Designing a minibinder against a thioesterase domain-containing protein

The target is a thioesterase domain-containing protein from Alphaproteobacteria.

Target sequence: MSSPNALNRELHRSLPEGSRIHERPRLEDYPLHTTEKLRFADTDCNGHISNAVFAVCCQNARMELLHAPQRVPVPINAQFVIARLEIDFLGEMHWPGEVMIGSRCDHVGRSSLLMTQALFVDGRCAANARSTVVLMDRATRRAAPLPPETALALRGFCALPNGNGPVHSHWPGQEE

Starting binder: EDLSFSDGFVEVDGRRFRILNFQLTPNGLRLYAEDEDGERYLVVELKFDEPAPIDEHFDVVLELLFNFRFED

Predicted structure:
Amino acid sequence: MSSPNALNRELHRSLPEGSRIHERPRLEDYPLHTTEKLRFADTDCNGHISNAVFAVCCQNARMELLHAPQRVPVPINAQFVIARLEIDFLGEMHWPGEVMIGSRCDHVGRSSLLMTQALFVDGRCAANARSTVVLMDRATRRAAPLPPETALALRGFCALPNGNGPVHSHWPGQEE
Amino acid sequence: EDLSFSDGFVEVDGRRFRILNFQLTPNGLRLYAEDEDGERYLVVELKFDEPAPIDEHFDVVLELLFNFRFED
């Protein structure tokens, strides 16, 4: 006899992307790294970094890519905007310390891109984030196609060559 | 309905839920959390009357999400 309603079943199955949790992402799986110093003012009364700070760290790391013209050229008549932000909270962060944010582009579309980020403290992943970023024309406030040079630059920050590269450098049956 | 946030938890009508995930779009916010038994729920859903890029109001939306005191 089925007890869960459709919403509860959907929530349990689609959240939190269990396959990514089982893979345990590593900072080395991201082409862009950002370091943030954790501040005492960011803690709650128990010394844990408040959840809002996780989102701020993700935002700062995104801006290091998307607001850096030497990395990603953006037409003056357009700007990147965030259409979706999703964060999985996987572990606590504590002051004092630093958080390392890994960022990559997972897909570069016609006028949008998907970014994936992860926050690491002491080598442990404390959060995963996914965002949809859209290039918007400032005047019309509608999505604008990514210029070829912009799209090319963003593709340079898609996932590094598969982190299983050492496996591929070992052809089957050969020990090195 | 009273909402409060503390230490990675949200309290809804006197029940505590551990925050697992939130999703923020121009149309609104969804917050997912689990109760004491590990059951997962959509505990907060806010819909905005006028969708807007979240970058323009990012700090305000985050403060709203983690500091629900709307009437003071």

Every structure and binding effect here, however plausible, is computed rather than measured.

1. Should the binder with F22->L bind the target worse than the starting design? Prediction: no, far better. The binder's F22 sits in its third strand, which pairs with a target strand, and packs on target L85, I87 and F89. Leucine keeps the backbone hydrogen bond to I87 but packs only on F89, and the binder shifts. Fewer contacts do not explain a gain, though a smaller hydrophobic side chain may let the strands settle together. This variant becomes the parent, the design on which further substitutions are made.

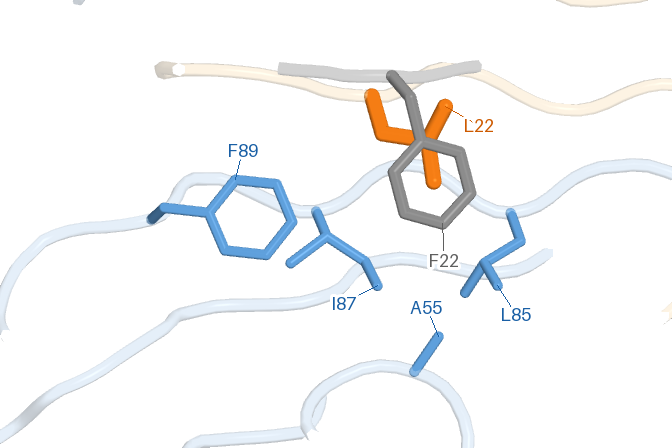
F22->L beside target L85, I87 and F89, with the old side chain gray, the new one orange and target residues blue. Throughout, dashed lines are the polar contacts of just the one model drawn; only those that persist from model to model count as bonds in the text.

2. With Q23->K + I54->E + F68->Y, would the complex be more or less stable? Prediction: much less stable. In the parent, Q23 rests on target E86, I54 in the binder's helix packs on target I82, A83 and R84, and loop residue F68 has no steady contact. The variant cannot be placed reliably on the target. A charge at hydrophobic position 54 is one suspect, but nothing isolates it. The parent stays.

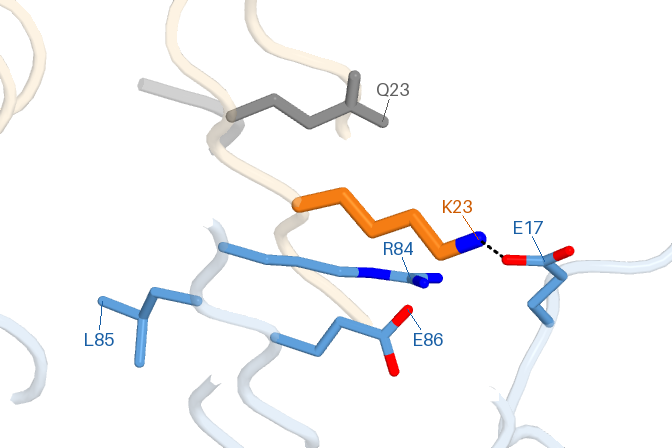
Q23->K with target E17, R84, L85 and E86.

3. How does R40->E + L46->K + I54->E change affinity? Prediction: it probably lowers it. In the binder's fifth strand, R40 only grazes target H12 and L15, whereas E40 forms a salt bridge with target R20. Position 46 makes no lasting contact either way. The pose moves, and E54 leaves target I82, A83 and R84 for V81, a loss that may outweigh the new salt bridge. Nothing is kept.

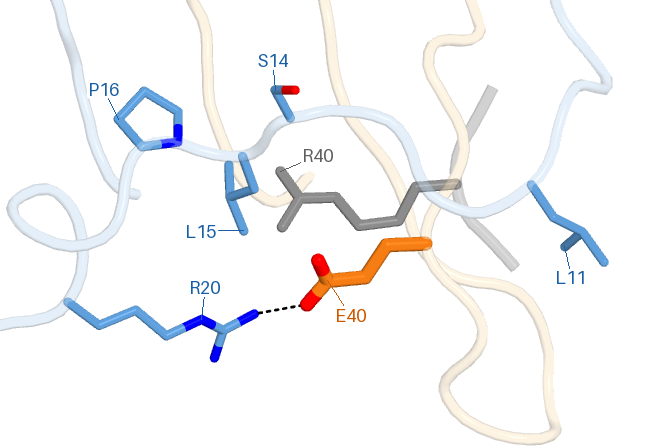
R40->E with target S14, L15, P16 and R20.

4. Does L62->M + F68->Y make this a weaker binder? Prediction: not weaker; stronger, in fact. In the binder's helix, M62 covers target A52 and A55 just as leucine does. Where F68 has no steady partner, Y68 hydrogen-bonds to target R39 and packs on D42, A52 and V53. The binder's I54 also gains a backbone hydrogen bond to target I82. Tyrosine's ring and hydroxyl plausibly suit this partly polar patch, although the two substitutions are not tested apart. Both enter the parent.

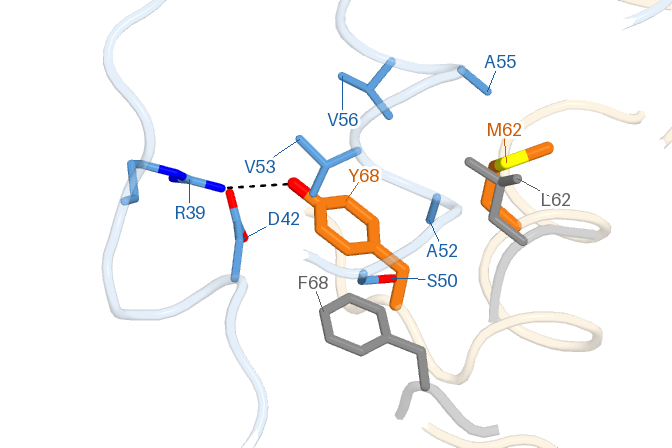
L62->M + F68->Y with target R39, D42, A52, V53 and A55.

5. Is binding preserved with E39->N + R40->S? Prediction: yes, essentially preserved. The binder's R40 packs on target H12 and hydrogen-bonds to it through the backbone, while serine merely brushes L11 and H12. Neither side chain at binder position 39 engages the target. Arginine's contact with this target loop therefore seems dispensable. The parent is unchanged.

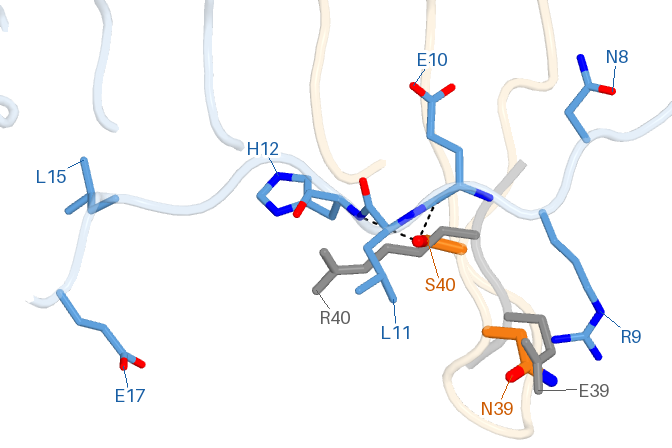
E39->N + R40->S with target L11, H12 and L15.

6. True or false: Y32->L would outperform the parent in binding. Prediction: false, the two would roughly tie. Y32, in the binder's fourth strand, hardly reaches target L15, and leucine has no steady contact. In this pose the ring apparently contributes little. The parent keeps its tyrosine.

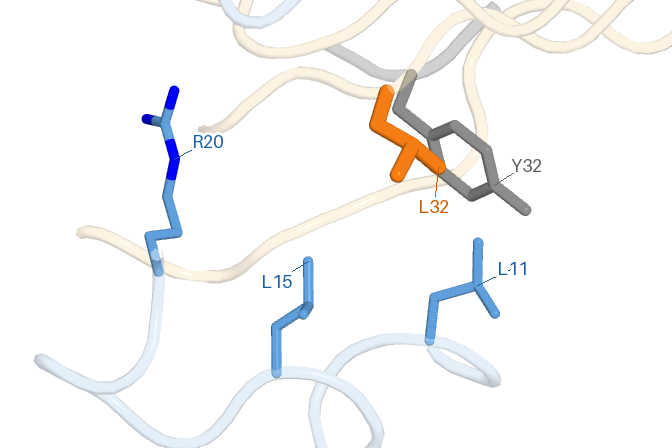
Y32->L with target L11, L15 and R20.

7. Should E39->R + R40->L + M62->R bind worse than the parent? Prediction: yes, far worse. Binder position 39 stays out of contact, and L40 trades target H12 for S14 and L15. Where M62 packs on target A52 and A55, arginine only skims A52 and V56. The binder moves, its F66 loses target N51 and A52, and its Y68 loses the bond to target R39. A charged side chain against this largely nonpolar target helix is a likely, but unisolated, cause. The parent stands.

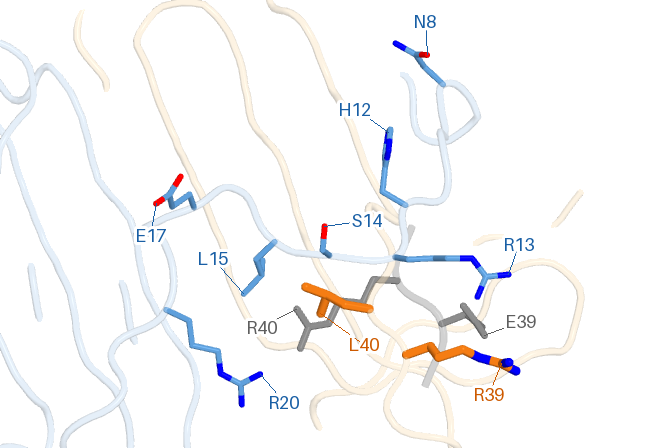
E39->R + R40->L with target H12, S14 and L15.

8. If E39->R + I54->R + F66->Y went into the binder, would the complex be more or less stable? Prediction: much less stable. The binder's R39 again finds no partner. R54 gives up isoleucine's packing along target I82 to L85 and the backbone bond to I82, resting on V81 instead. Near the helix end, Y66 retains target A52 but not N51. In the shifted pose, the binder's Y68 also loses target R39 and D42. Position 54 seems to suit a positive charge no better than a negative one. None is carried forward.

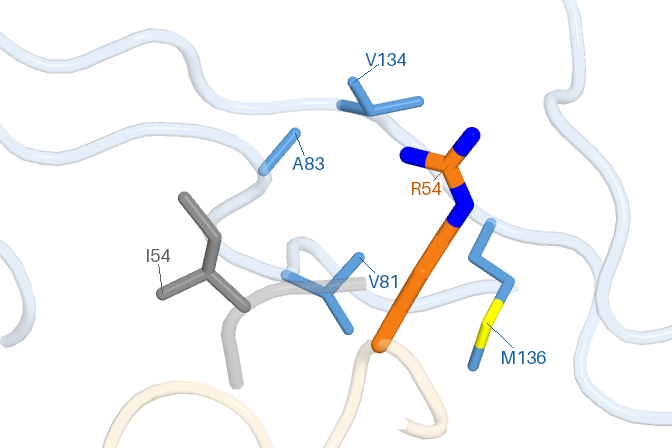
I54->R with target V81, A83, V134 and M136, the old binder laid onto the new pose.

9. What does G8->H + N21->T + I54->L do to affinity? Prediction: it probably lowers it. In a binder loop, H8 packs on target H48 and hydrogen-bonds to N51, which glycine scarcely reaches. L54 reproduces isoleucine's contacts. In the pairing strand, T21 keeps asparagine's hydrogen bond to target D88 but loses those to E86 and the I87 backbone. Threonine's shorter reach may be the cost, though the other substitutions could contribute. The parent remains.

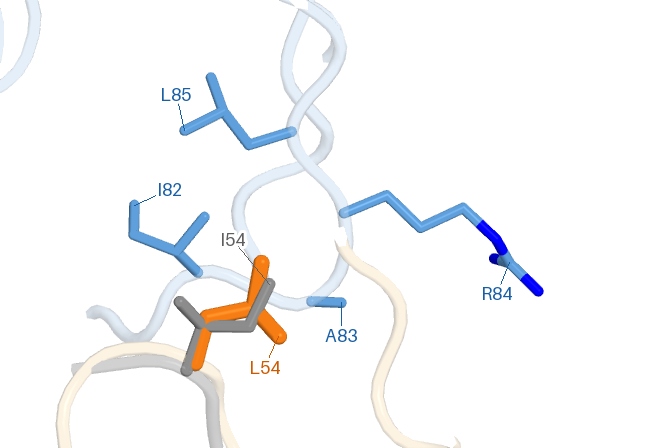
I54->L with target I82, A83, R84 and L85.

10. Is the binder weaker with L20->F + E56->R? Prediction: yes, it is weaker. Binder position 20 keeps its backbone hydrogen bond to target F89, and the ring adds no packing. In the binder's helix, reversing the charge of E56 removes a salt bridge to target R141, while I54 slips off target A83. The lost charge pairing is a reasonable suspect. Neither substitution is kept.

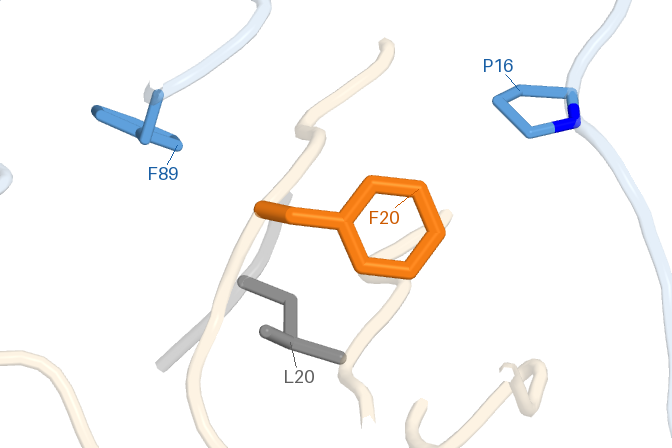
L20->F with target P16 and F89.

11. Does binding survive D7->Y + L22->Q + L24->W? Prediction: no, it is greatly reduced. The parent's loop residue D7 lies against target D44, like charge beside like, while its L22 and L24 bond to the backbone of target I87 and L85 and pack on F89 and L85. No dependable pose emerges for the variant. A polar glutamine and a bulky tryptophan may spoil the strand pairing, whatever removing the repulsion offers. The parent is retained.

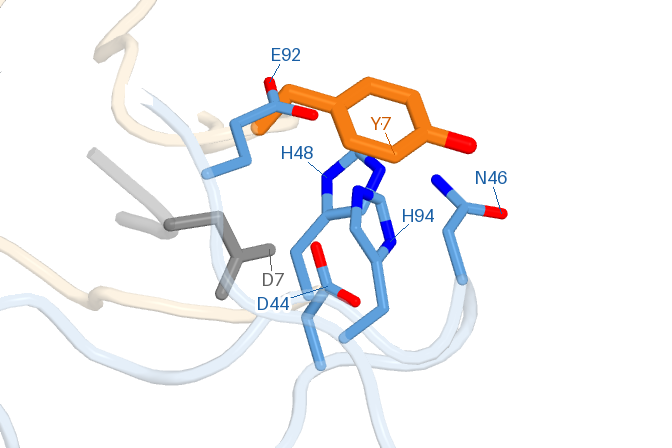
D7->Y with target D44, N46 and H48, the variant laid onto the parent's pose.

12. True or false: Q23->E + I54->S would outperform the parent. Prediction: false, it would fall far short. The variant has no trustworthy placement. Glutamate at binder position 23 would put a negative charge beside target E86, and serine is too small and polar to replace the packing of I54 on target I82 to L85. Either could be responsible, and the parent stays.

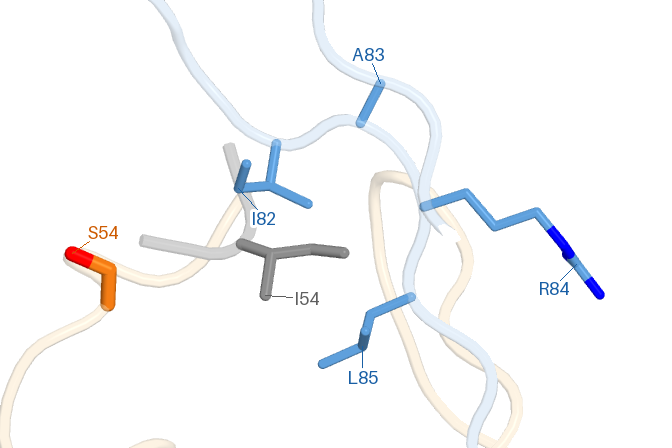
I54->S with target I82, A83, R84 and L85, the variant laid onto the parent's pose.

13. Should I54->S alone bind worse than the parent? Prediction: yes, far worse. Again the model finds no convincing pose, so this substitution suffices without Q23->E. The binder's helix apparently needs a sizeable hydrophobic side chain here to anchor it against target I82 to L85. Isoleucine stays.

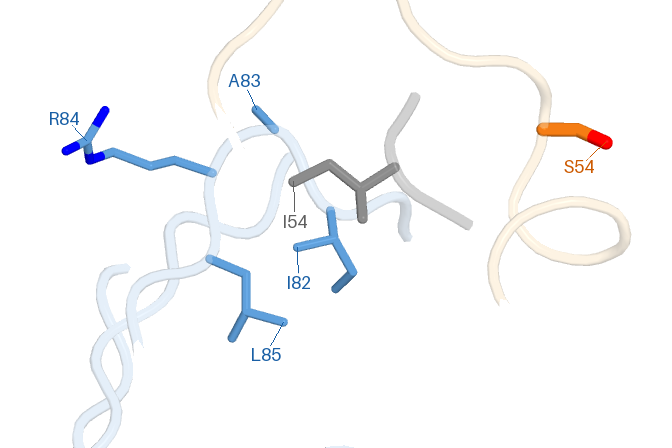
I54->S alone with target I82, A83, R84 and L85, the variant laid onto the parent's pose.

14. With L3->I + R40->E + F58->L, would the complex be more or less stable? Prediction: more stable. Position 3, in the binder's first strand, has no steady contact before or after. In its helix, L58 packs on target A55, V56 and Q59, as phenylalanine does. E40 exchanges target H12 for a backbone hydrogen bond to S14 and the salt bridge to R20 seen in trial 3, now with I54 present. As the pose shifts, the binder's D7 and D55 gain hydrogen bonds to target H48 and Q59, while its N21 and I54 lose those to target E86 and I82. Complementary charge may help, but no single substitution can take the credit. All three enter the parent.

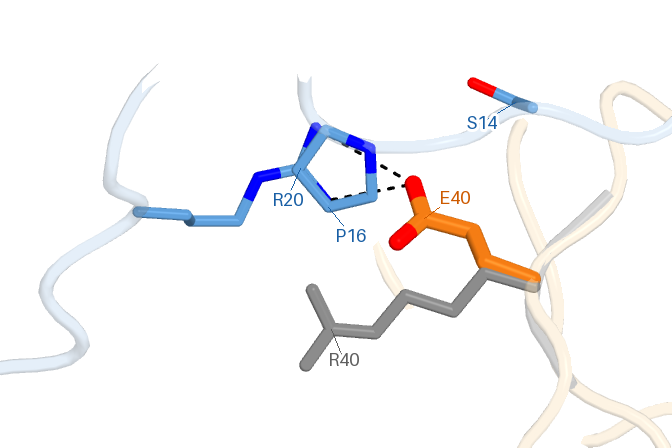
R40->E with target S14, P16 and R20, the old binder laid onto the new pose.

15. How does Y32->H change affinity? Prediction: it probably lowers it sharply. The binder's Y32 now packs on target S14, and histidine hydrogen-bonds to it instead. Elsewhere, the binder's L24 loses its packing on target L85, and D7 moves from target H48 to D44 and N46. Since leucine is tolerated in the earlier parent, position 32 may prefer a hydrophobic side chain, but these contacts hardly explain so large a drop. The parent stays.

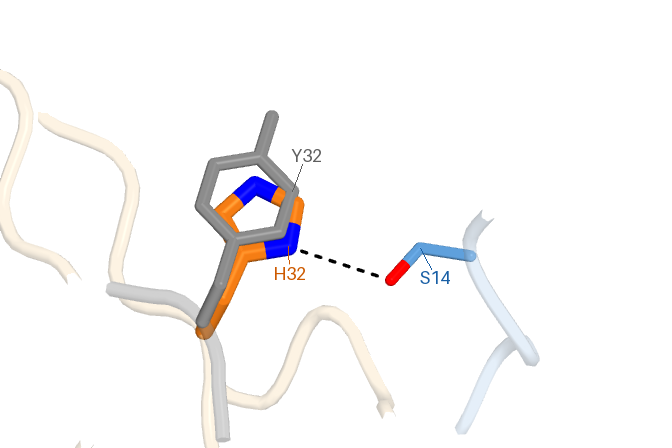
Y32->H with target S14.

The best design comes from trial 14 and carries L3->I + F22->L + R40->E + F58->L + L62->M + F68->Y. It is predicted to bind far better than the start, with a confidently modelled interface.

Final binder: EDISFSDGFVEVDGRRFRILNLQLTPNGLRLYAEDEDGEEYLVVELKFDEPAPIDEHLDVVMELLFNYRFED

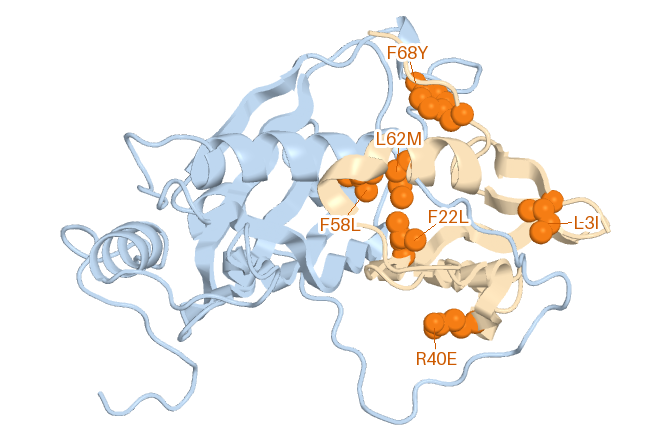
The whole final complex, target pale blue and binder pale orange, with side chains that differ from the start as orange spheres.

What does this target want? The predictions favor a binder strand, positions 20 to 24, paired with target L85 to F89, with leucine rather than phenylalanine at 22. The best design also keeps L24 for packing, and N21 and Q23 for hydrogen bonds. The binder's helix appears to need a hydrophobic anchor such as I54 near target I82, with nonpolar L58, M62 and F66 along target N51 to Q59. Changes made in combination tentatively favor tyrosine at binder position 68, near target D42 and V53, and glutamate at 40, facing target R20.

The predictions argue most directly against serine at 54 and histidine at 32. With less certainty, they also disfavor either charge at 54, arginine at 56 or 62, and charged, newly polar or oversized substitutions at 22 to 24.